Biochemist: The target is the cold shock-like protein CspA: MQTGIVKWFNDAKGFGFIKPDAGGDDLFAHFSEIRAEGFKSLQENQRVQFEVKNGPKGLQAANITPL

The starting nanobody is: QVQLVESGGGLVQAGDSLRLSCAASGRTSGTFFMGWFRQALGKEREFVAVIIWSVGYTYYTDSVKGRFTISRDNAKNTVYLQMNSLKPEDTAVYYCARMPADRGEYFELPSSYDYWGQGTQVTVSS

Modelled complex:
């Protein structure tokens, strides 16, 4: 479980990128991984908690929870 | 520094298929997007397709959805554009481009891209 800051998120396209507090490359964040009620979105500079998922397409953010 | 070299353009008939390649050399680390743009005679360069290198996520302009497929080969540092069911209105110079993920929200804008190839001509006759 890691924390980070949303760099940007595009509601219309349903994805964005998170800068991990721990460093390293920015992580892809898909709307389907957002743990929120209703319309799943993130905002620039929003703090989040997340897991790093090592899937067949590479590393991305998973189980994203707004802080 | 990154260098991009397109290939695969040519003259084809409507309904034909063509595959463009874009070989990247130089520094390829980090999180980045690779895109294809096209510019028809007398028009501005327009977005065609994009792939997010790290995760393989793709997005297409409406006029090419279902006909064009962008893909990547990590081992060859190469991006492809498979163009099926070509139409005369697809006639253009096709450019490969690369941008950092920081500007990725604006992947449809040419100004977001740092590196460009020389372009390859695709001509589709009726």
């Amino acid at each position: 479980m890691q924390t980070g800051i949303v760099k940007w998120f595009n509601d219309a396209k349903g994805f964005g990128f998170i800068k991990p507090d721990a460093g390293g490359d920015d992580l892809f964040a898909h709307f389907s991984e957002i743990r929120a009620e209703g319309f799943k979105s993130l905002q620039e500079n929003q703090r989040v908690q997340f897991e790093v998922k090592n899937g067949p397409k590479g590393l991305q953010a998973a189980n994203i929870t707004p802080l | 520094q990154v260098q991009l070299v397109e290939s695969g353009g040519g003259l084809v008939q409507a309904g034909d298929s063509l595959r463009l390649s874009c070989a990247a050399s130089g520094r390829t680390s980090g999180t980045f997007f690779m895109g294809w743009f096209r510019q028809a005679l007398g028009k501005e360069r327009e977005f065609v397709a994009v792939i997010i290198w790290s995760v393989g996520y793709t997005y297409y302009t409406d006029s090419v959805k279902g006909r064009f497929t962008i893909s990547r080969d990590n081992a060859k540092n190469t991006v492809y554009l498979q163009m099926n069911s070509l139409k005369p209105e697809d006639t253009a110079v096709y450019y490969c481009a690369r941008m950092p993920a920081d500007r990725g929200e604006y992947f449809e804008l040419p100004s977001s891209y740092d590196y460009w190839g020389q372009g390859t001509q695709v001509t589709v006759s009726s």

All structures and binding effects here are computed predictions, and experiments might show something different.

The first step puts valine in place of the binder's Phe33 (numbering sequentially along each chain), a CDR1 residue resting on the target's Trp8, Phe15 and Phe17. Is predicted binding tighter or looser?

Structural biologist: Looser, so the parent sequence stays. No reliable binding arrangement emerges, but valine is probably too short to reach across those rings.

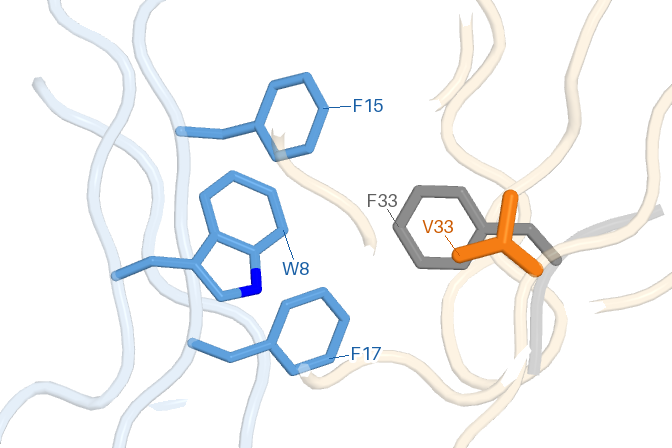
Valine (orange) in place of binder Phe33 (gray), with target Trp8, Phe15 and Phe17 (blue). Throughout, dashed lines are the polar contacts of just the one model drawn; only those that persist from model to model count as bonds in the text.

Biochemist: Next is leucine in place of Met99 in CDR3, which has no consistent target contact. Is the variant expected to hold on more tightly?

Structural biologist: Seemingly not; its grip stays similar, and methionine remains. Leucine makes no lasting contact either. Binder Tyr59 gains target Phe15 while binder Ile52 loses target Phe17, perhaps an even trade.

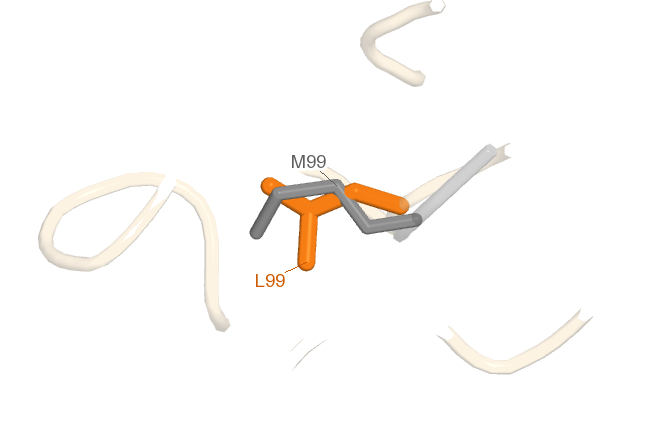
Leucine in place of binder Met99.

Biochemist: Ile52 in CDR2 lies against target Phe15, Phe17 and Phe28. With methionine in its place, where does the prediction land relative to the parent sequence?

Structural biologist: Below it, and the binder's placement is uncertain. A flexible chain may fit this aromatic surface less well than compact, branched isoleucine.

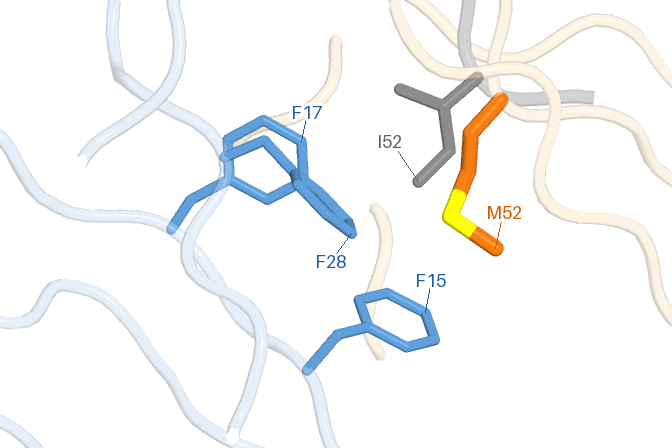
Methionine in place of binder Ile52, with target Phe15, Phe17 and Phe28.

Biochemist: What about isoleucine in place of Gly104, where CDR3 grazes target Trp8? Tighter or looser?

Structural biologist: Looser, by prediction. There is no trustworthy structure to inspect, though a branched side chain could crowd the tryptophan or distort the loop.

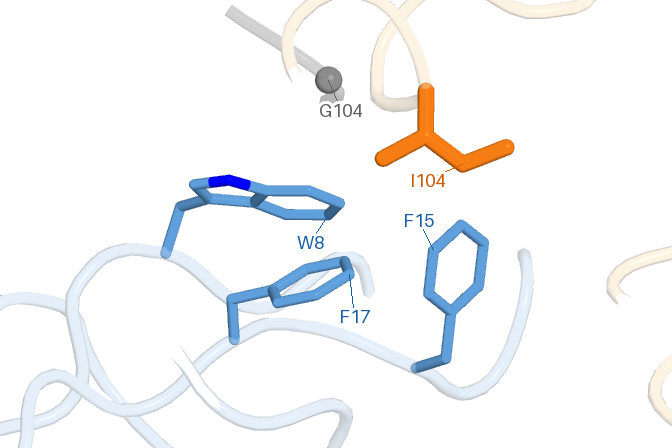
Isoleucine in place of binder Gly104, with target Trp8, Phe15 and Phe17.

Biochemist: Does tyrosine in place of binder Phe33, against target Trp8, Phe15 and Phe17, strengthen the modelled hold?

Structural biologist: Seemingly not; the grip loosens, with no dependable arrangement. Tyrosine adds only a hydroxyl, which may be costly to bury among rings without a hydrogen-bond partner.

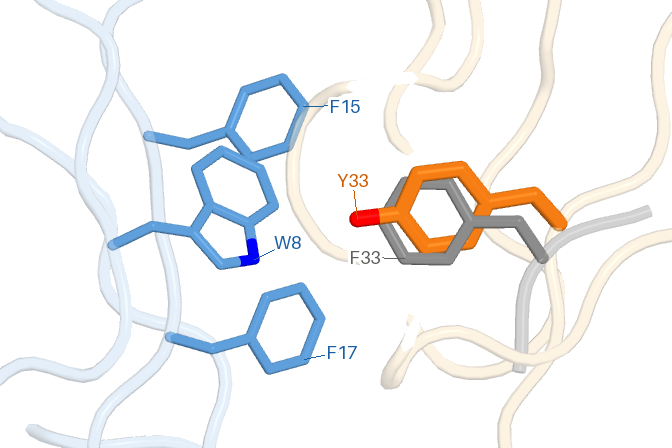
Tyrosine in place of binder Phe33, with target Trp8, Phe15 and Phe17.

Biochemist: Thr31 in CDR1 touches target Phe17 and hydrogen-bonds to the backbone of target Asp26. Where does valine in its place land?

Structural biologist: On par in the predictions, so it isn't adopted. Valine meets target Phe17 and Asp25 but lacks the hydroxyl for that bond, and binder Asp102 loses its salt bridge to target Lys7. The added packing may offset those losses.

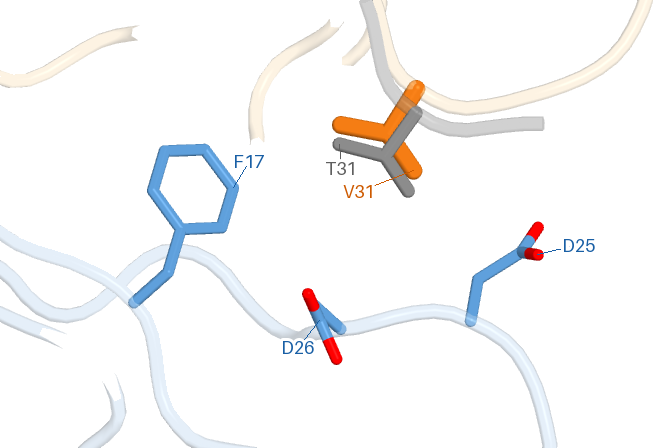
Valine in place of binder Thr31, with target Phe17, Asp25 and Asp26.

Biochemist: Now phenylalanine in place of Tyr59, a CDR2 residue leaning on target Lys13. Is that a tighter or a looser binder?

Structural biologist: Tighter, as modelled, and the edit joins the parent sequence. The ring now lies against target Phe15, a neighbour it probably suits better without the hydroxyl. Binder Glu105 also gains a hydrogen bond to target Asn10 and, through its backbone, another to target Lys13. Meanwhile binder Phe33 loses target Trp8, and binder Ile52 loses target Phe17.

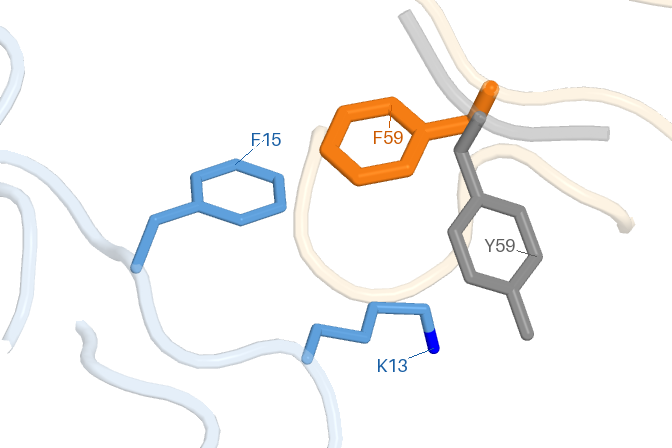
Phenylalanine in place of binder Tyr59, with target Lys13 and Phe15.

Biochemist: Gly56 in CDR2 only brushes target Lys57. Does histidine in its place hold on more tightly?

Structural biologist: Seemingly not; the predicted grip loosens. Histidine hardly engages that lysine either. Binder Phe33 regains target Trp8, and binder Asp102 moves clear of the similarly charged target Asp26, but binder Glu105 loses its new hydrogen bonds, which may matter more.

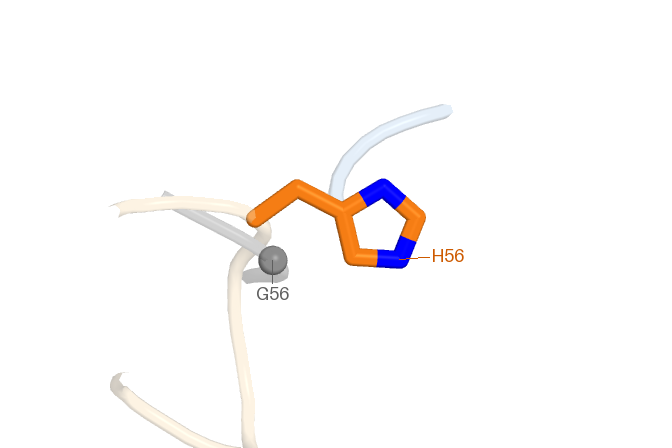
Histidine in place of binder Gly56.

Biochemist: Take serine in place of binder Thr31, which touches target Phe17 and bonds to the target's Asp26 backbone. Where does this step land?

Structural biologist: Above the parent sequence in predicted binding, so serine is carried forward. It keeps the hydrogen bond and settles against target Asp26 instead of Phe17. Binder Ile52, Val55 and Asp102 gain packing with target Phe17, Gln60 and Lys7, respectively. Dropping the methyl while keeping the hydroxyl plausibly lets the surfaces fit closer.

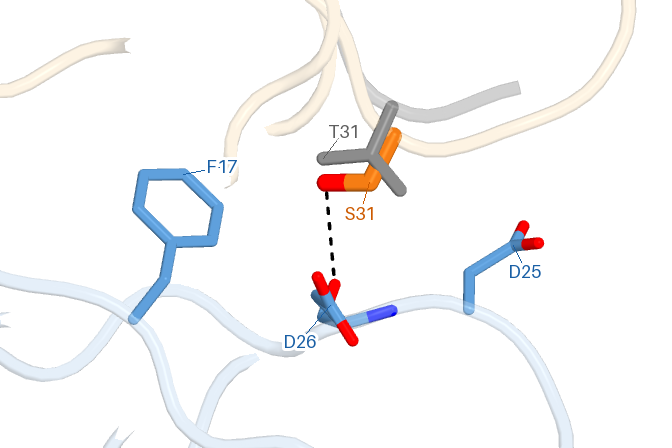
Serine in place of binder Thr31, with target Phe17, Asp25 and Asp26.

Biochemist: Glu108 in CDR3 forms a salt bridge with target Lys13. With tyrosine in its place, is computed binding tighter or looser?

Structural biologist: Looser. Tyrosine finds no stable partner, binder Glu105 loses its hydrogen bonds, and binder Phe33 leaves target Phe15, although binder Phe59 picks up target Lys13. The negative charge probably helps position that lysine for neighbouring interactions.

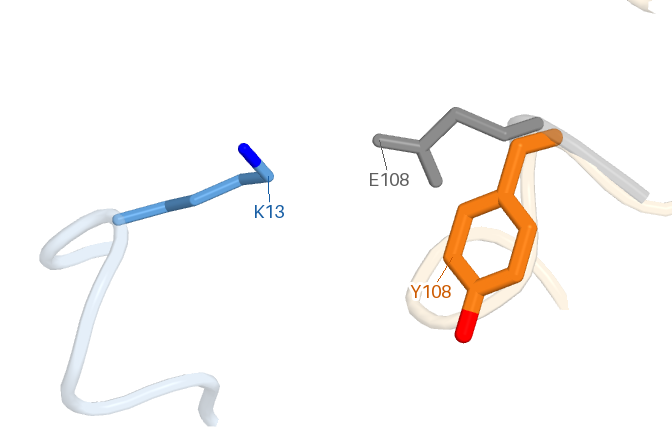
Tyrosine in place of binder Glu108, with target Lys13.

Biochemist: Binder Ser31 sits against target Asp26 and bonds to its backbone. Does glycine in its place improve the predicted hold?

Structural biologist: Apparently not; it weakens. Glycine only skims target Asp25 and Asp26. The backbone of binder Gly30 gains a hydrogen bond to target Asp25, but binder Val55 loses target Gln60. This suggests that serine's value lies in its hydroxyl as well as its size.

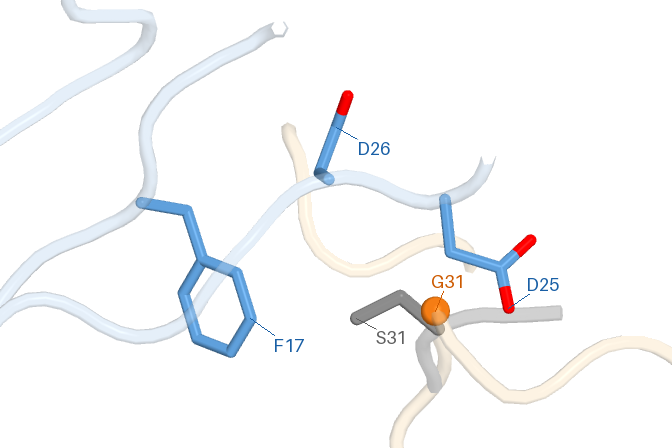
Glycine in place of binder Ser31, with target Phe17, Asp25 and Asp26.

Biochemist: Where does tryptophan in place of binder Gly104, at the edge of target Trp8, land?

Structural biologist: Far below the parent sequence in the predictions, with no convincing placement. Tryptophans can stack, but there is probably no room for such bulk here.

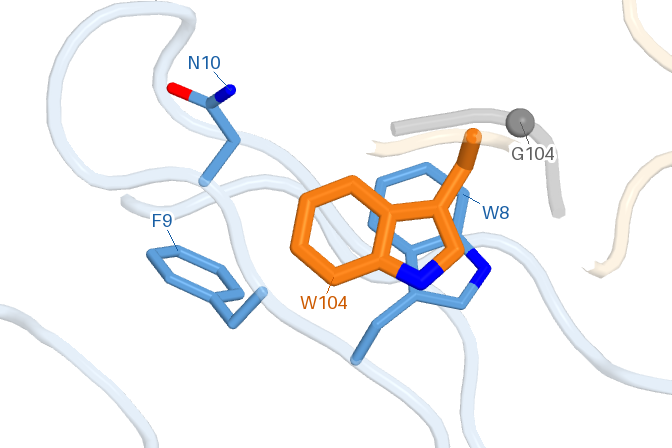
Tryptophan in place of binder Gly104, with target Trp8, Phe9 and Asn10.

Biochemist: And proline in place of that same Gly104, beside target Trp8? Tighter or looser?

Structural biologist: Much looser, as computed, and again the arrangement is unclear. Proline is fairly small but restricts the backbone, so the loop may need a shape that glycine allows.

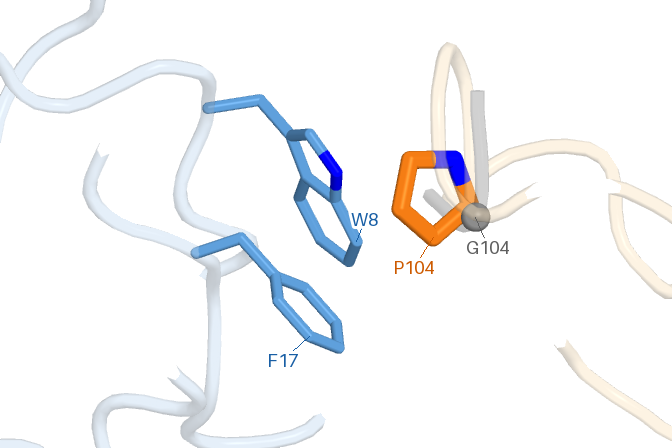
Proline in place of binder Gly104, with target Trp8 and Phe17.

Biochemist: Ser54 in CDR2 has only glancing contact with target Phe28, Lys57 and Gly58. Does glycine in its place hold on more tightly?

Structural biologist: Seemingly not; the modelled grip loosens greatly. Glycine still skims target Lys57 and Gly58, and binder Tyr57 gains target His30. However, target Lys13 loses its bonds to binder Glu105 and Glu108, and binder Val55 loses target Gln60. Serine may steady the loop, with effects well beyond its own contacts.

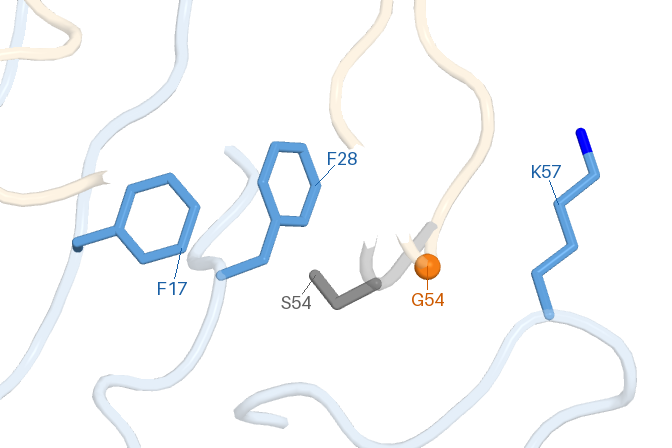
Glycine in place of binder Ser54, with target Phe17, Phe28 and Lys57.

Biochemist: With lysine in place of binder Gly104, which lightly touches target Trp8, where does the prediction land?

Structural biologist: Far below the parent sequence, without a credible complex. Even a flexible, charged side chain fares badly, suggesting a need for glycine's small size or backbone freedom.

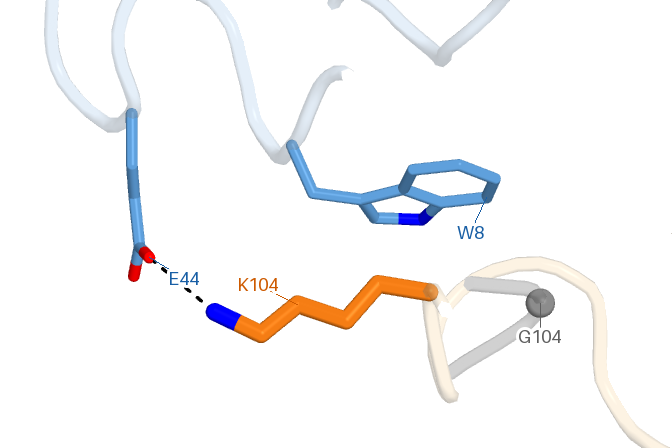
Lysine in place of binder Gly104, with target Trp8 and Glu44.

Biochemist: Ala101 in CDR3 rests on target Phe17, and its backbone hydrogen-bonds to target Trp8. Is binding tighter or looser with arginine in its place?

Structural biologist: Far looser, by prediction. Arginine still touches target Phe17 and reaches target Asp26, bonding to its backbone, but the bond to Trp8 disappears. Binder Ser31 loses its hold on that aspartate and binder Ile52 loses target Phe17, while binder Tyr57 gains target His30. The long side chain seems to make its contacts by displacing more useful ones.

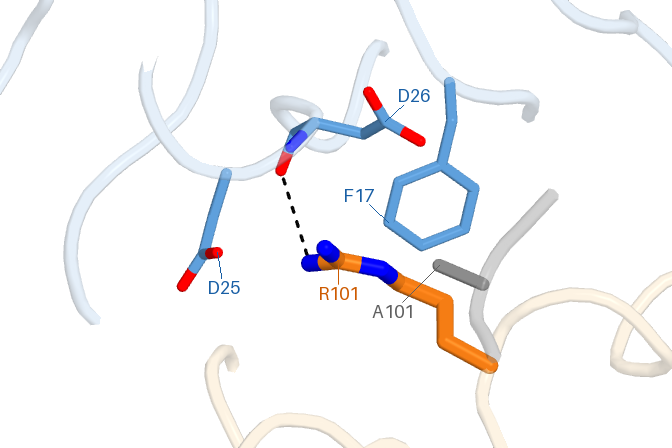
Arginine in place of binder Ala101, with target Phe17, Asp25 and Asp26.

Biochemist: Binder Phe33 currently meets target Phe15 and Phe17. Does tryptophan in its place give a firmer hold?

Structural biologist: Seemingly not; the expected grip is much weaker, and the binder cannot be placed reliably. The larger ring probably overfills a space suited to phenylalanine.

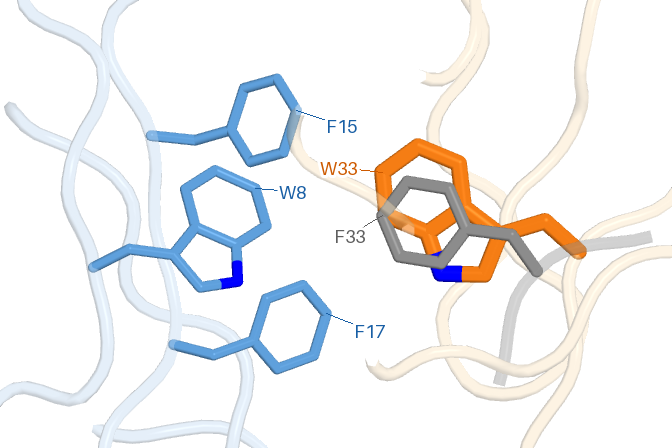
Tryptophan in place of binder Phe33, with target Trp8, Phe15 and Phe17.

Biochemist: Consider isoleucine in place of binder Met99, which has no persistent target contact. Where does that land?

Structural biologist: Above the parent sequence in the predictions, so it is kept. Isoleucine makes no regular target contact either, but binder Phe33 regains target Trp8, while binder Asp102 loses its salt bridge to target Lys7. These contacts don't clearly explain the gain. Since leucine makes little difference in an earlier parent sequence, branching next to the backbone may help shape CDR3.

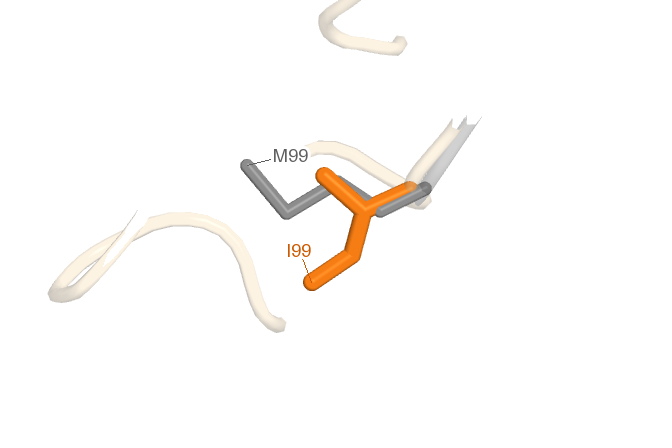
Isoleucine in place of binder Met99.

Biochemist: Which design comes out best overall?

Structural biologist: The one carrying Ser31, Phe59 and Ile99: QVQLVESGGGLVQAGDSLRLSCAASGRTSGSFFMGWFRQALGKEREFVAVIIWSVGYTFYTDSVKGRFTISRDNAKNTVYLQMNSLKPEDTAVYYCARIPADRGEYFELPSSYDYWGQGTQVTVSS

Its predicted binding is far better than the starting nanobody's, with moderate confidence in the modelled interface.

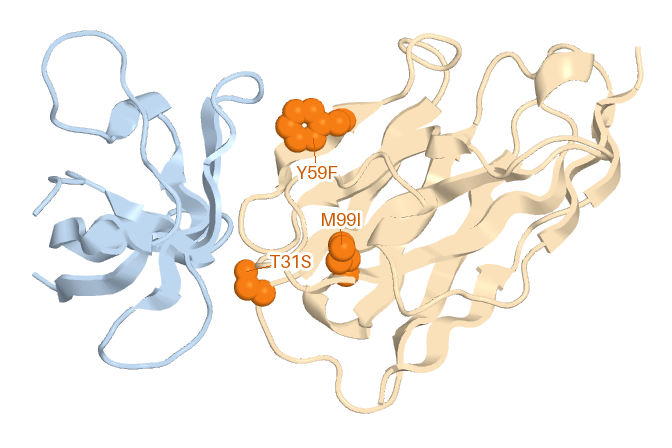
The final complex, with the target pale blue, the binder pale orange and the side chains that differ from the start as orange spheres.

Biochemist: What does this target want from a binder?

Structural biologist: The predictions favor closely fitted hydrophobic side chains over the target's Trp8, Phe15, Phe17 and Phe28. Binder Phe33, Ile52, Phe59 and Ala101 supply these, alongside Val55 and Tyr57, where no alternatives are tested.

Around that patch, they favor a small hydroxyl side chain at binder position 31 for the target's Asp26 backbone, and a negative charge at binder position 108 for target Lys13. Hydrogen bonds from binder Glu105 to target Asn10 and Lys13 accompany the better designs. The binder's Ser54, Ile99 and Gly104 are preferred despite little direct contact, possibly because they support loop shape.

On the binder, the predictions argue against resizing Phe33 or adding a hydroxyl to it, replacing Gly104, or putting glycine at 31 or 54. They also disfavor methionine at 52, histidine at 56, tyrosine at 108 and arginine at 101, where new contacts come at the expense of existing ones.